# Mutational analysis of a minibinder against an McjB domain protein

The starting design is a 93-residue minibinder that sets two helices and a loop against its target, a microcin J25-processing protein McjB C-terminal domain-containing protein from Eubacteriales. All structures and binding outcomes here are computed, and none has been tested experimentally.

Target sequence: MELETLVRNFRKAIEDAQTNYEPGSFFRKFPTRQCGHTSDMLAQYLIDNGIGPITYVSGTYYGDDPEDSWHHAWLVLDGLVIDITGDQFRYHPAPLTFNIPVYIGPTAEFHRLFEVTPAGCSAHHGLERHWIHYHDLRSWYETILKYLV

Starting design: QQHLLTAAEIQYIVDSGYLYDYDEELLEELLAQVDAAIARVRSGGGGSSSSSSSEDLSPEDRQTIERSLERARAEVERHLRERRRASSSSSSQ

Backbone model:
Amino acid sequence: MELETLVRNFRKAIEDAQTNYEPGSFFRKFPTRQCGHTSDMLAQYLIDNGIGPITYVSGTYYGDDPEDSWHHAWLVLDGLVIDITGDQFRYHPAPLTFNIPVYIGPTAEFHRLFEVTPAGCSAHHGLERHWIHYHDLRSWYETILKYLV
Amino acid sequence: QQHLLTAAEIQYIVDSGYLYDYDEELLEELLAQVDAAIARVRSGGGGSSSSSSSEDLSPEDRQTIERSLERARAEVERHLRERRRASSSSSSQ
Repeated sequence: MELETLVRNFRKAIEDAQTNYEPGSFFRKFPTRQCGHTSDMLAQYLIDNGIGPITYVSGTYYGDDPEDSWHHAWLVLDGLVIDITGDQFRYHPAPLTFNIPVYIGPTAEFHRLFEVTPAGCSAHHGLERHWIHYHDLRSWYETILKYLV
Repeated sequence: QQHLLTAAEIQYIVDSGYLYDYDEELLEELLAQVDAAIARVRSGGGGSSSSSSSEDLSPEDRQTIERSLERARAEVERHLRERRRASSSSSSQ
């Protein structure tokens, strides 16, 4: 199955699950503030489908006020950015405005706004890297798989 | 039961939006981990004991890691202040 189809289907599965879950759950908050969780689970899905090597990227945008910062995370595969939560910023004022639910392409100006340190880029080998978050991530991942046909 | 977090793991947690879901207790635990990581970098022991060593970091690389950890610390403190304010305001009912 092609990369774009896998990525779009994964995002759609999360959206299809949303109405079945309580307010405040991962599925109801998605995509807002869920960029890290979603990127981790998407990386697992791509790995399970034989796609890799996957790089996890995270960074912070700092506005004019140091108390006004915004976090974001996405994946990189062979120089392509894969971002299925960038539209969490769809209502954000410029310059962070971004309204593309599934982005697959070269690094956009939007992604360049985030300060990414060398430590903020790492190879992704699956959800087991998350000893603190593993059980929640695994449970949500298995739920998402049920919504994939 | 806590594992020592590396600078890379701290940066990952802070920059990826996981902090929004952390309660006050978990943020306090993370802050302690960040302080421990800063102390390790300042003492010249490198950041990681669980992977290939970065003990031979250049002074420039060590300073860069230290600055990154200090920025991460500021973010953790910001989230902790927000949680404490939220807890305070809800107790008046």

Binder helix 1 meets the target strands carrying Y56, S58, T60 and H71. The following loop places binder Y18, Y20 and D21 around target K29, R33, H37 and D40, while binder helix 3 reaches target Y62, E67, S69 and E115. Each variant is built on the baseline, the best design so far. Mutations always refer to the binder.

## 1. D15Q, Y18E and R71H

Together, D15Q, Y18E and R71H appear to impair predicted binding severely. In the baseline, D15 in helix 1 hydrogen-bonds to target T60, loop residue Y18 to target D40, and R71 in helix 3 forms a salt bridge with target E115. The variant cannot be placed reliably, and with all three sites changed, the cause remains open.

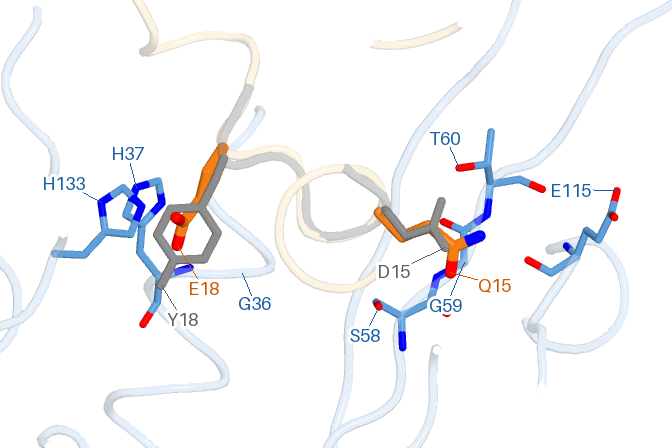
D15Q and Y18E laid onto the baseline pose near target H37, S58 and T60, with old side chains gray, new ones orange and target residues blue. The close-ups each come from a single predicted structure, whose polar contacts are dashed; the discussion ignores those that don't recur across predictions.

## 2. T64R, I65V and R71H

The T64R, I65V and R71H variant may well bind far less tightly than the baseline, as no dependable complex is predicted. Neither T64 nor I65, both in helix 3, has a stable target contact in the starting design. Histidine is shorter than arginine and mostly neutral, so it probably gives up the salt bridge to target E115, but its effect is not isolated.

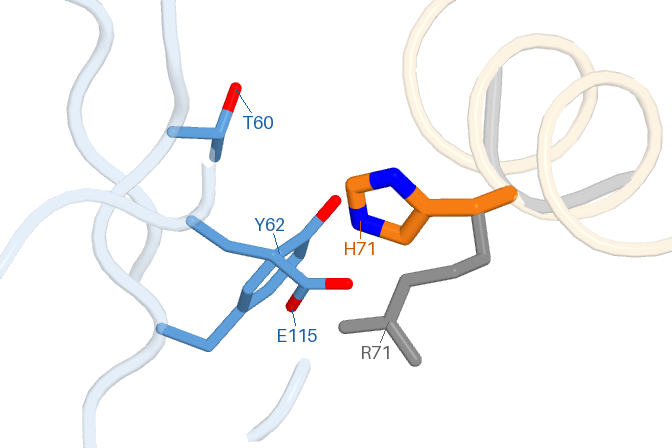
R71H laid onto the baseline pose beside target T60, Y62 and E115.

## 3. S52E

After S52E, the binder is expected to show about the same affinity as the baseline. Neither serine nor glutamate at this loop position engages the target persistently, which likely explains the tolerance for added charge. The mutation is not retained.

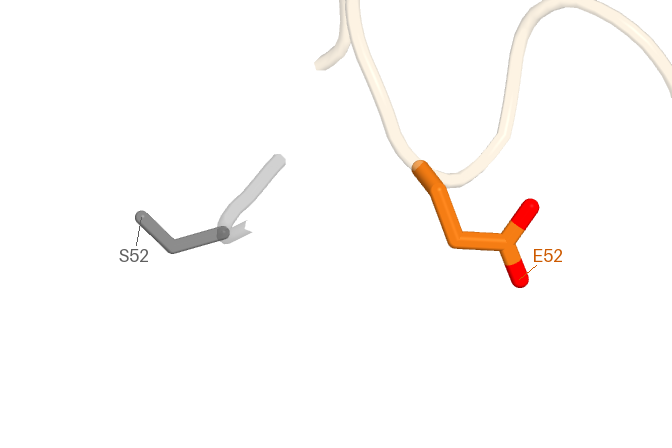
S52E, with the old binder laid onto the new pose and no target residue close enough to draw.

## 4. D15T, Y18T and Y20D

Modeling suggests that D15T, Y18T and Y20D greatly loosen binding, leaving the binder's position uncertain. Baseline Y18 lies against target G36, H37, H130 and H133, and Y20 against target R33 and H71. Small polar residues probably cannot replace these aromatic surfaces, though the branched threonine at 15 may also contribute.

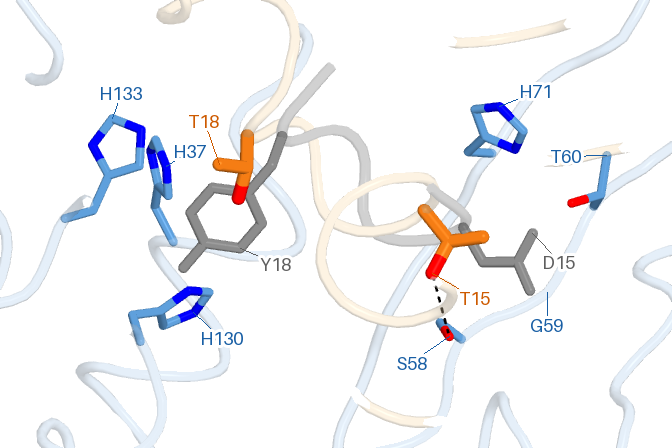
D15T and Y18T near target H37, S58, T60 and H133.

## 5. Y18E

Y18E appears to impair predicted binding drastically, and no credible pose emerges. The tyrosine ring rests among target histidines while its hydroxyl hydrogen-bonds to target D40. Glutamate removes the ring and would bring a negative charge toward that aspartate. This mutation alone could account for the result of variant 1.

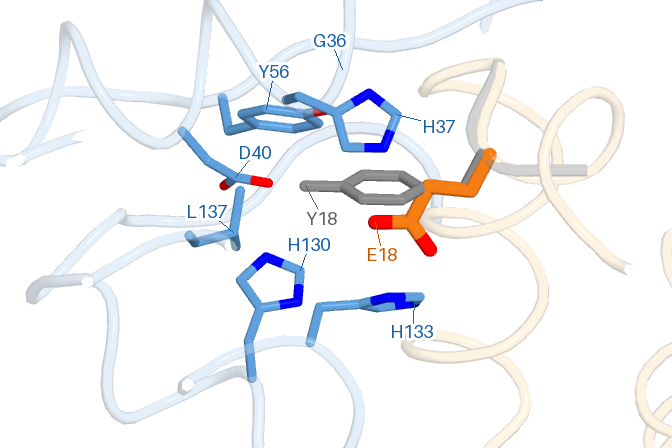
Y18E laid onto the baseline pose among target G36, H37, D40 and H133.

## 6. G17Q and Y18E

The G17Q and Y18E variant may well bind much less tightly than the baseline, again without a reliable modeled placement. Loop residue G17 only grazes target R33, C35 and H71. Glutamine offers more reach and polar groups, but evidently does not make up for the missing tyrosine.

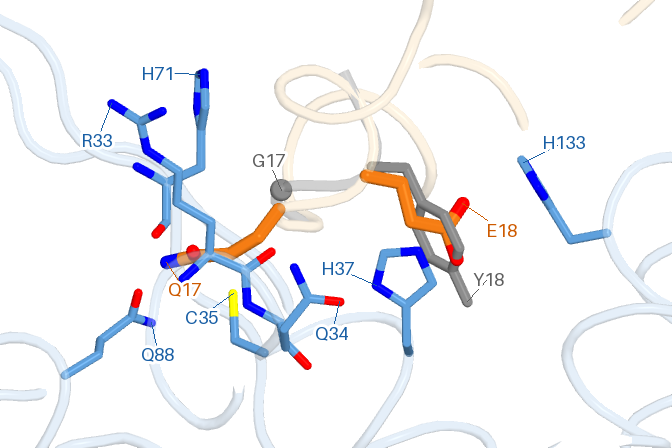
Y18E and G17Q laid onto the baseline pose near target R33, C35, H37 and Q88.

## 7. D15Q and I65V

After D15Q and I65V, the binder is predicted to lose affinity relative to the baseline. Q15 keeps the hydrogen bond to target T60 and adds one to S58, but lacks the backbone bond that D15 makes with target H72. Nearby, binder V14 loses its backbone bond to target H71, and binder S16 and Y20 lose packing. Position 65 has no lasting contact as either residue, yet I65V cannot be excluded as a cause. The baseline stands.

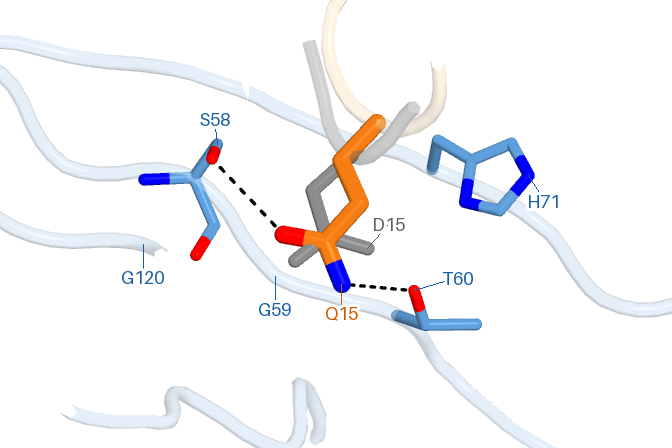
D15Q beside target S58, G59, T60 and H71.

## 8. Y12F, S16L and D21R

Modeling suggests that Y12F, S16L and D21R loosen binding sharply, with no well-defined complex. Phenylalanine lacks the hydroxyl through which Y12, in helix 1, can bond to target D40 and H130. Leucine adds bulk where the backbone of S16 meets target G36, and arginine reverses the loop charge that pairs with target K29. Any of these could be responsible.

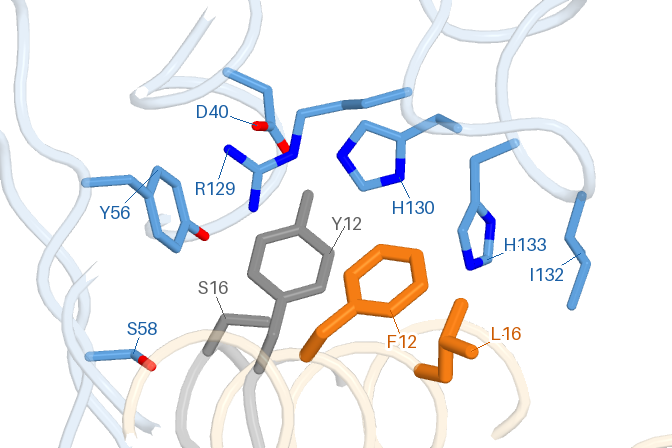
Y12F and S16L laid onto the baseline pose near target D40, Y56 and H130.

## 9. A74I

A74I appears to have essentially no effect on predicted binding. This helix 3 position makes no sustained target contact before or after, so the larger hydrophobic side chain presumably finds nothing on the target to cover. The starting design remains the baseline.

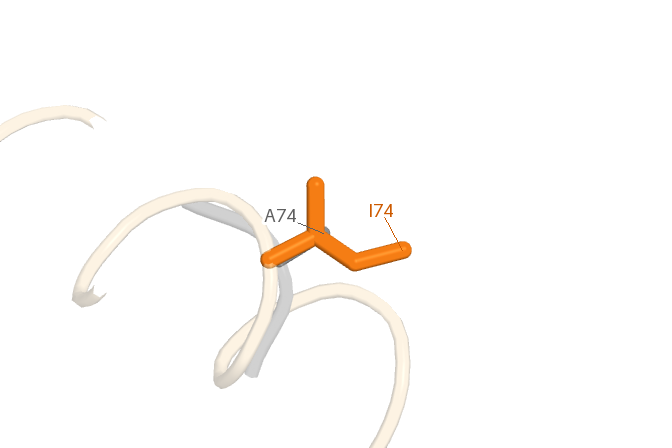
A74I, with no target residue near enough to draw.

## 10. Y12H and D15Q

The Y12H and D15Q variant may well bind more tightly than the baseline, according to the prediction. H12 preserves the hydrogen bond to target D40 and the packing on Y56, while trading target R129 and H130 for W131. Q15 bonds to target S58 and T60 and lies against H71, and binder Y18 now reaches target L137.

The losses around binder V14, S16 and Y20 seen in variant 7 recur. The smaller ring at 12 may let helix 1 seat in a way that suits glutamine, although neither mutation is tested alone. Both enter the baseline.

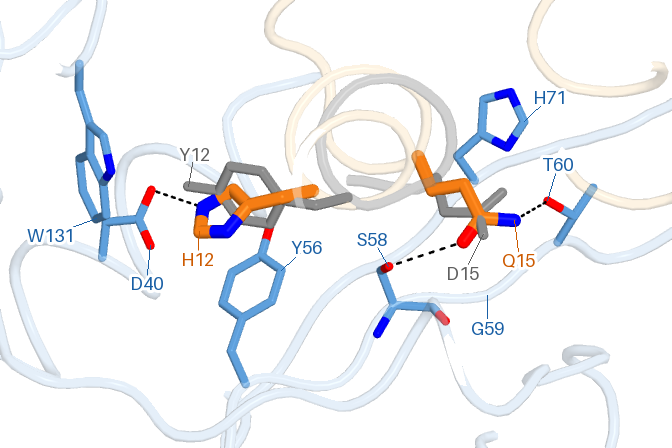
D15Q and Y12H among target D40, Y56, S58, T60 and W131.

## 11. S16G, R71H and A74I

After S16G, R71H and A74I, the binder is expected to gain affinity over the baseline. G16 gives up the baseline serine's hydrogen bond to target Y56 but keeps the backbone bond to target G36. Binder Q15 gains a bond to the backbone of target G59, perhaps because glycine allows a closer approach.

Binder H71 exchanges the salt bridge with target E115 for a hydrogen bond to target Y62, so that bridge seems dispensable here. I74 makes no stable contact. No mutation can be credited individually, and all three are carried forward.

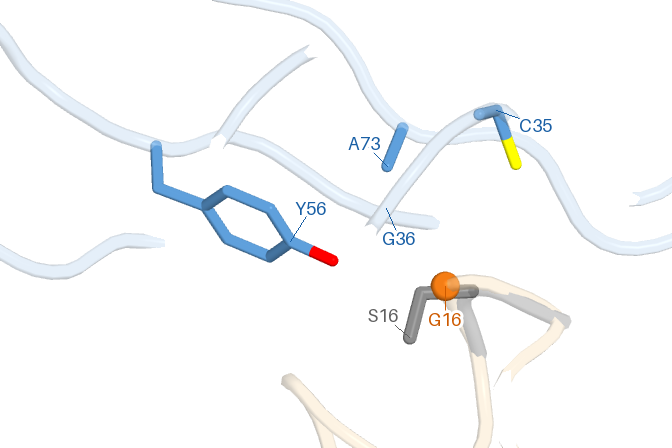
S16G beside target C35, G36, Y56 and A73.

## 12. Y20F, D21N and E75K

The modeled complex suggests that Y20F, D21N and E75K loosen binding versus the baseline. F20 lies against target R33 as tyrosine does. N21 hydrogen-bonds to target K29, Q34 and H37, but as a neutral residue it forfeits the salt bridge to K29. In helix 3, K75 bonds to target S69 and H71 but loses the glutamate's packing on the latter. The lost charge pair is a plausible cause, and the variant is set aside.

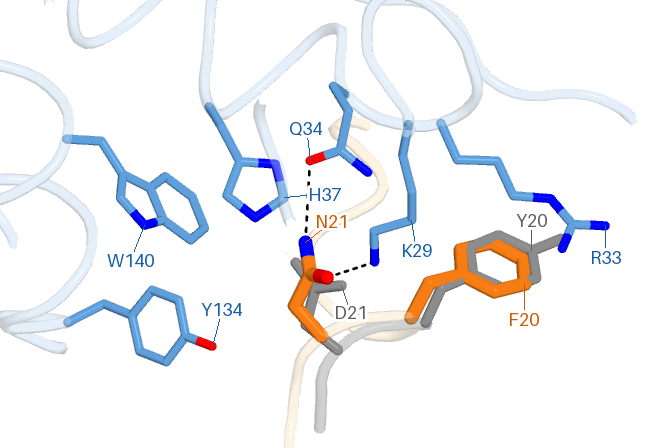
D21N and Y20F near target K29, R33, Q34 and H37.

## 13. A7M, E9M and D21T

A7M, E9M and D21T appear to impair predicted binding. The helix 1 methionines add nonpolar contact, M7 with target A119 and M9 with target W131. T21 still bonds to target H37 but cannot form the salt bridge with K29, and binder T64 loses contact with target T117. As in variant 12, the result fits a preference for an acid at 21 without isolating it. The baseline is unchanged.

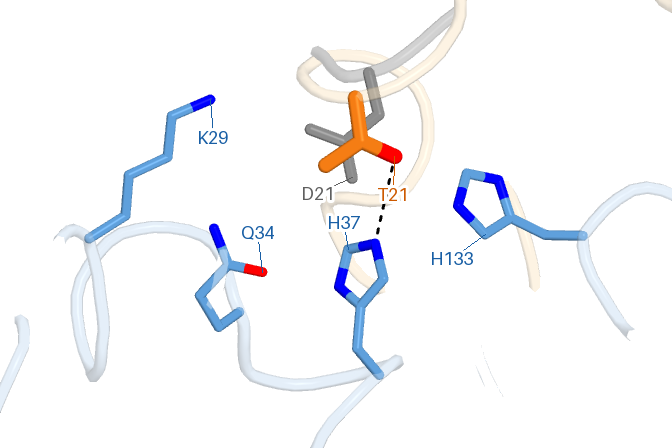
D21T near target K29, Q34, H37 and H133.

## 14. T64R

Taken alone, the T64R variant may well form a tighter modeled complex than the baseline. By this stage, T64 rests on target T117 and P118. The longer, cationic arginine stays against T117, forms a salt bridge with target E115 and bonds to the backbone of target V116. Binder L57 and D61 also settle onto target P118, and binder A8 onto target A119.

Arginine likely anchors helix 3 to this target loop. Its different outcome in variant 2 may reflect the accompanying I65V or a background in which position 64 is disengaged. T64R joins the baseline.

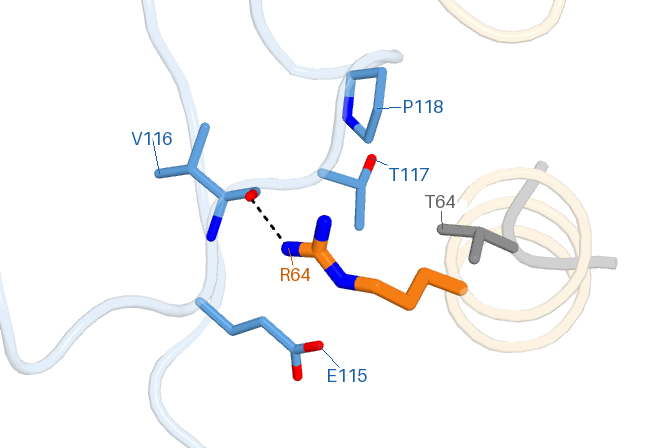
T64R alongside target E115, V116, T117 and P118.

## 15. G17Q and S43A

After G17Q and S43A, the binder is predicted to show lower affinity than the baseline. Where glycine makes only glancing contact, Q17 meets target R33, C35 and H71 and hydrogen-bonds to target Q88. Position 43, in helix 2, stays out of the interface. These contacts do not explain the loss, though the loop may need glycine's backbone freedom. Neither mutation is kept.

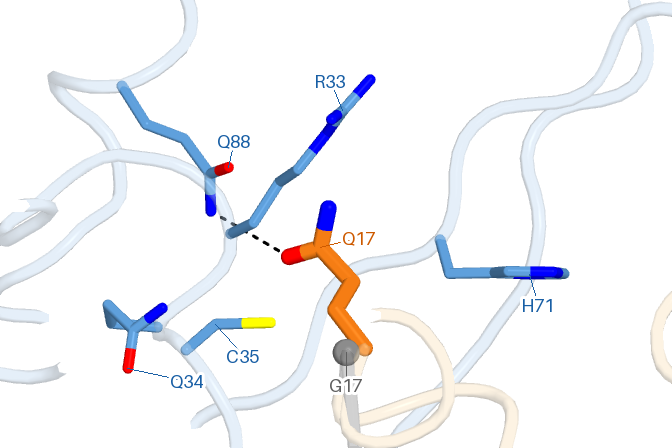
G17Q among target R33, Q34, C35, H71 and Q88.

## 16. H12R, Q15E and Y18E

The modeled complex suggests that H12R, Q15E and Y18E loosen binding greatly. R12 forms a salt bridge with target D40 but leaves W131, and E15 retains the glutamine's hydrogen bonds. E18 keeps contact with target H37, loses G36 and L137, and sits close to the like charge of D40, supporting the repulsion inferred for variant 5. Binder R64 also releases target E115 and V116. The baseline stands.

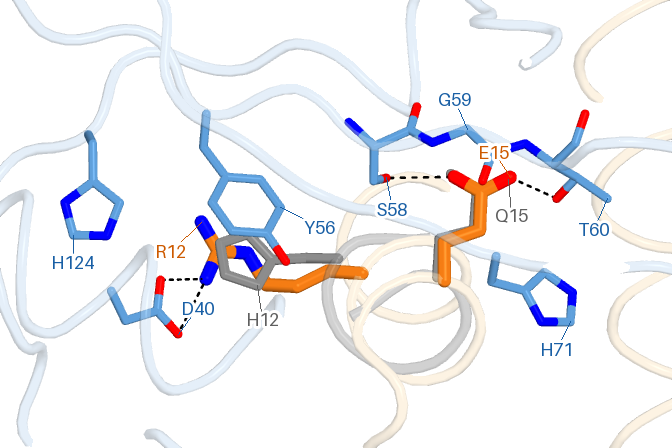
Q15E and H12R near target D40, Y56, S58 and T60.

## 17. Q15D, Y22W and I65M

Q15D, Y22W and I65M appear to impair predicted binding strongly. D15 still bonds to target S58, G59 and T60, and the larger loop residue W22 gains packing on target I132 and H133. However, M65 loses the contacts that isoleucine now makes with target P118 and A119. Binder L57 and D61 also leave P118, and the R64 salt bridge breaks. Loosening of helix 3 is a likely explanation, though no mutation is isolated and none is retained.

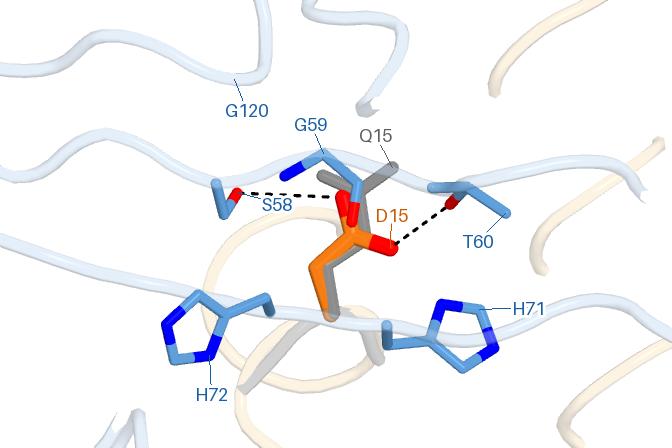
Q15D beside target S58, G59, T60 and H71.

## Final design and target preferences

Variant 14 is the best design overall, carrying Y12H, D15Q, S16G, T64R, R71H and A74I. Its interface is modeled with confidence, and it is predicted to bind far better than the starting design.

Final design: QQHLLTAAEIQHIVQGGYLYDYDEELLEELLAQVDAAIARVRSGGGGSSSSSSSEDLSPEDRQRIERSLEHARIEVERHLRERRRASSSSSSQ

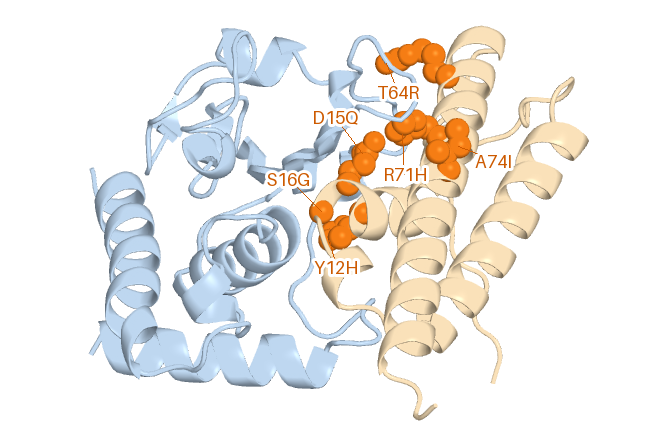
The final complex, with the target pale blue, the binder pale orange and side chains that differ from the start as orange spheres.

The predictions favor hydrogen-bonding aromatic residues around target D40: tyrosine at binder position 18 and histidine at 12. Along helix 1 and its loop, they favor glutamine at 15, when paired with H12, against target S58, G59 and T60, glycine at 16 and 17, and aspartate at 21 facing target K29. On helix 3, they favor arginine at 64 for target E115 and isoleucine at 65 for target P118 and A119. Only the preferences at 18 and 64 rest on single mutations, while positions 52 and 74 seem indifferent to the changes tried.

Above all, the predictions disfavor an acid at binder position 18. Variants that remove the negative charge at 21 or replace I65 also fare worse, and extra contacts elsewhere do not appear to compensate.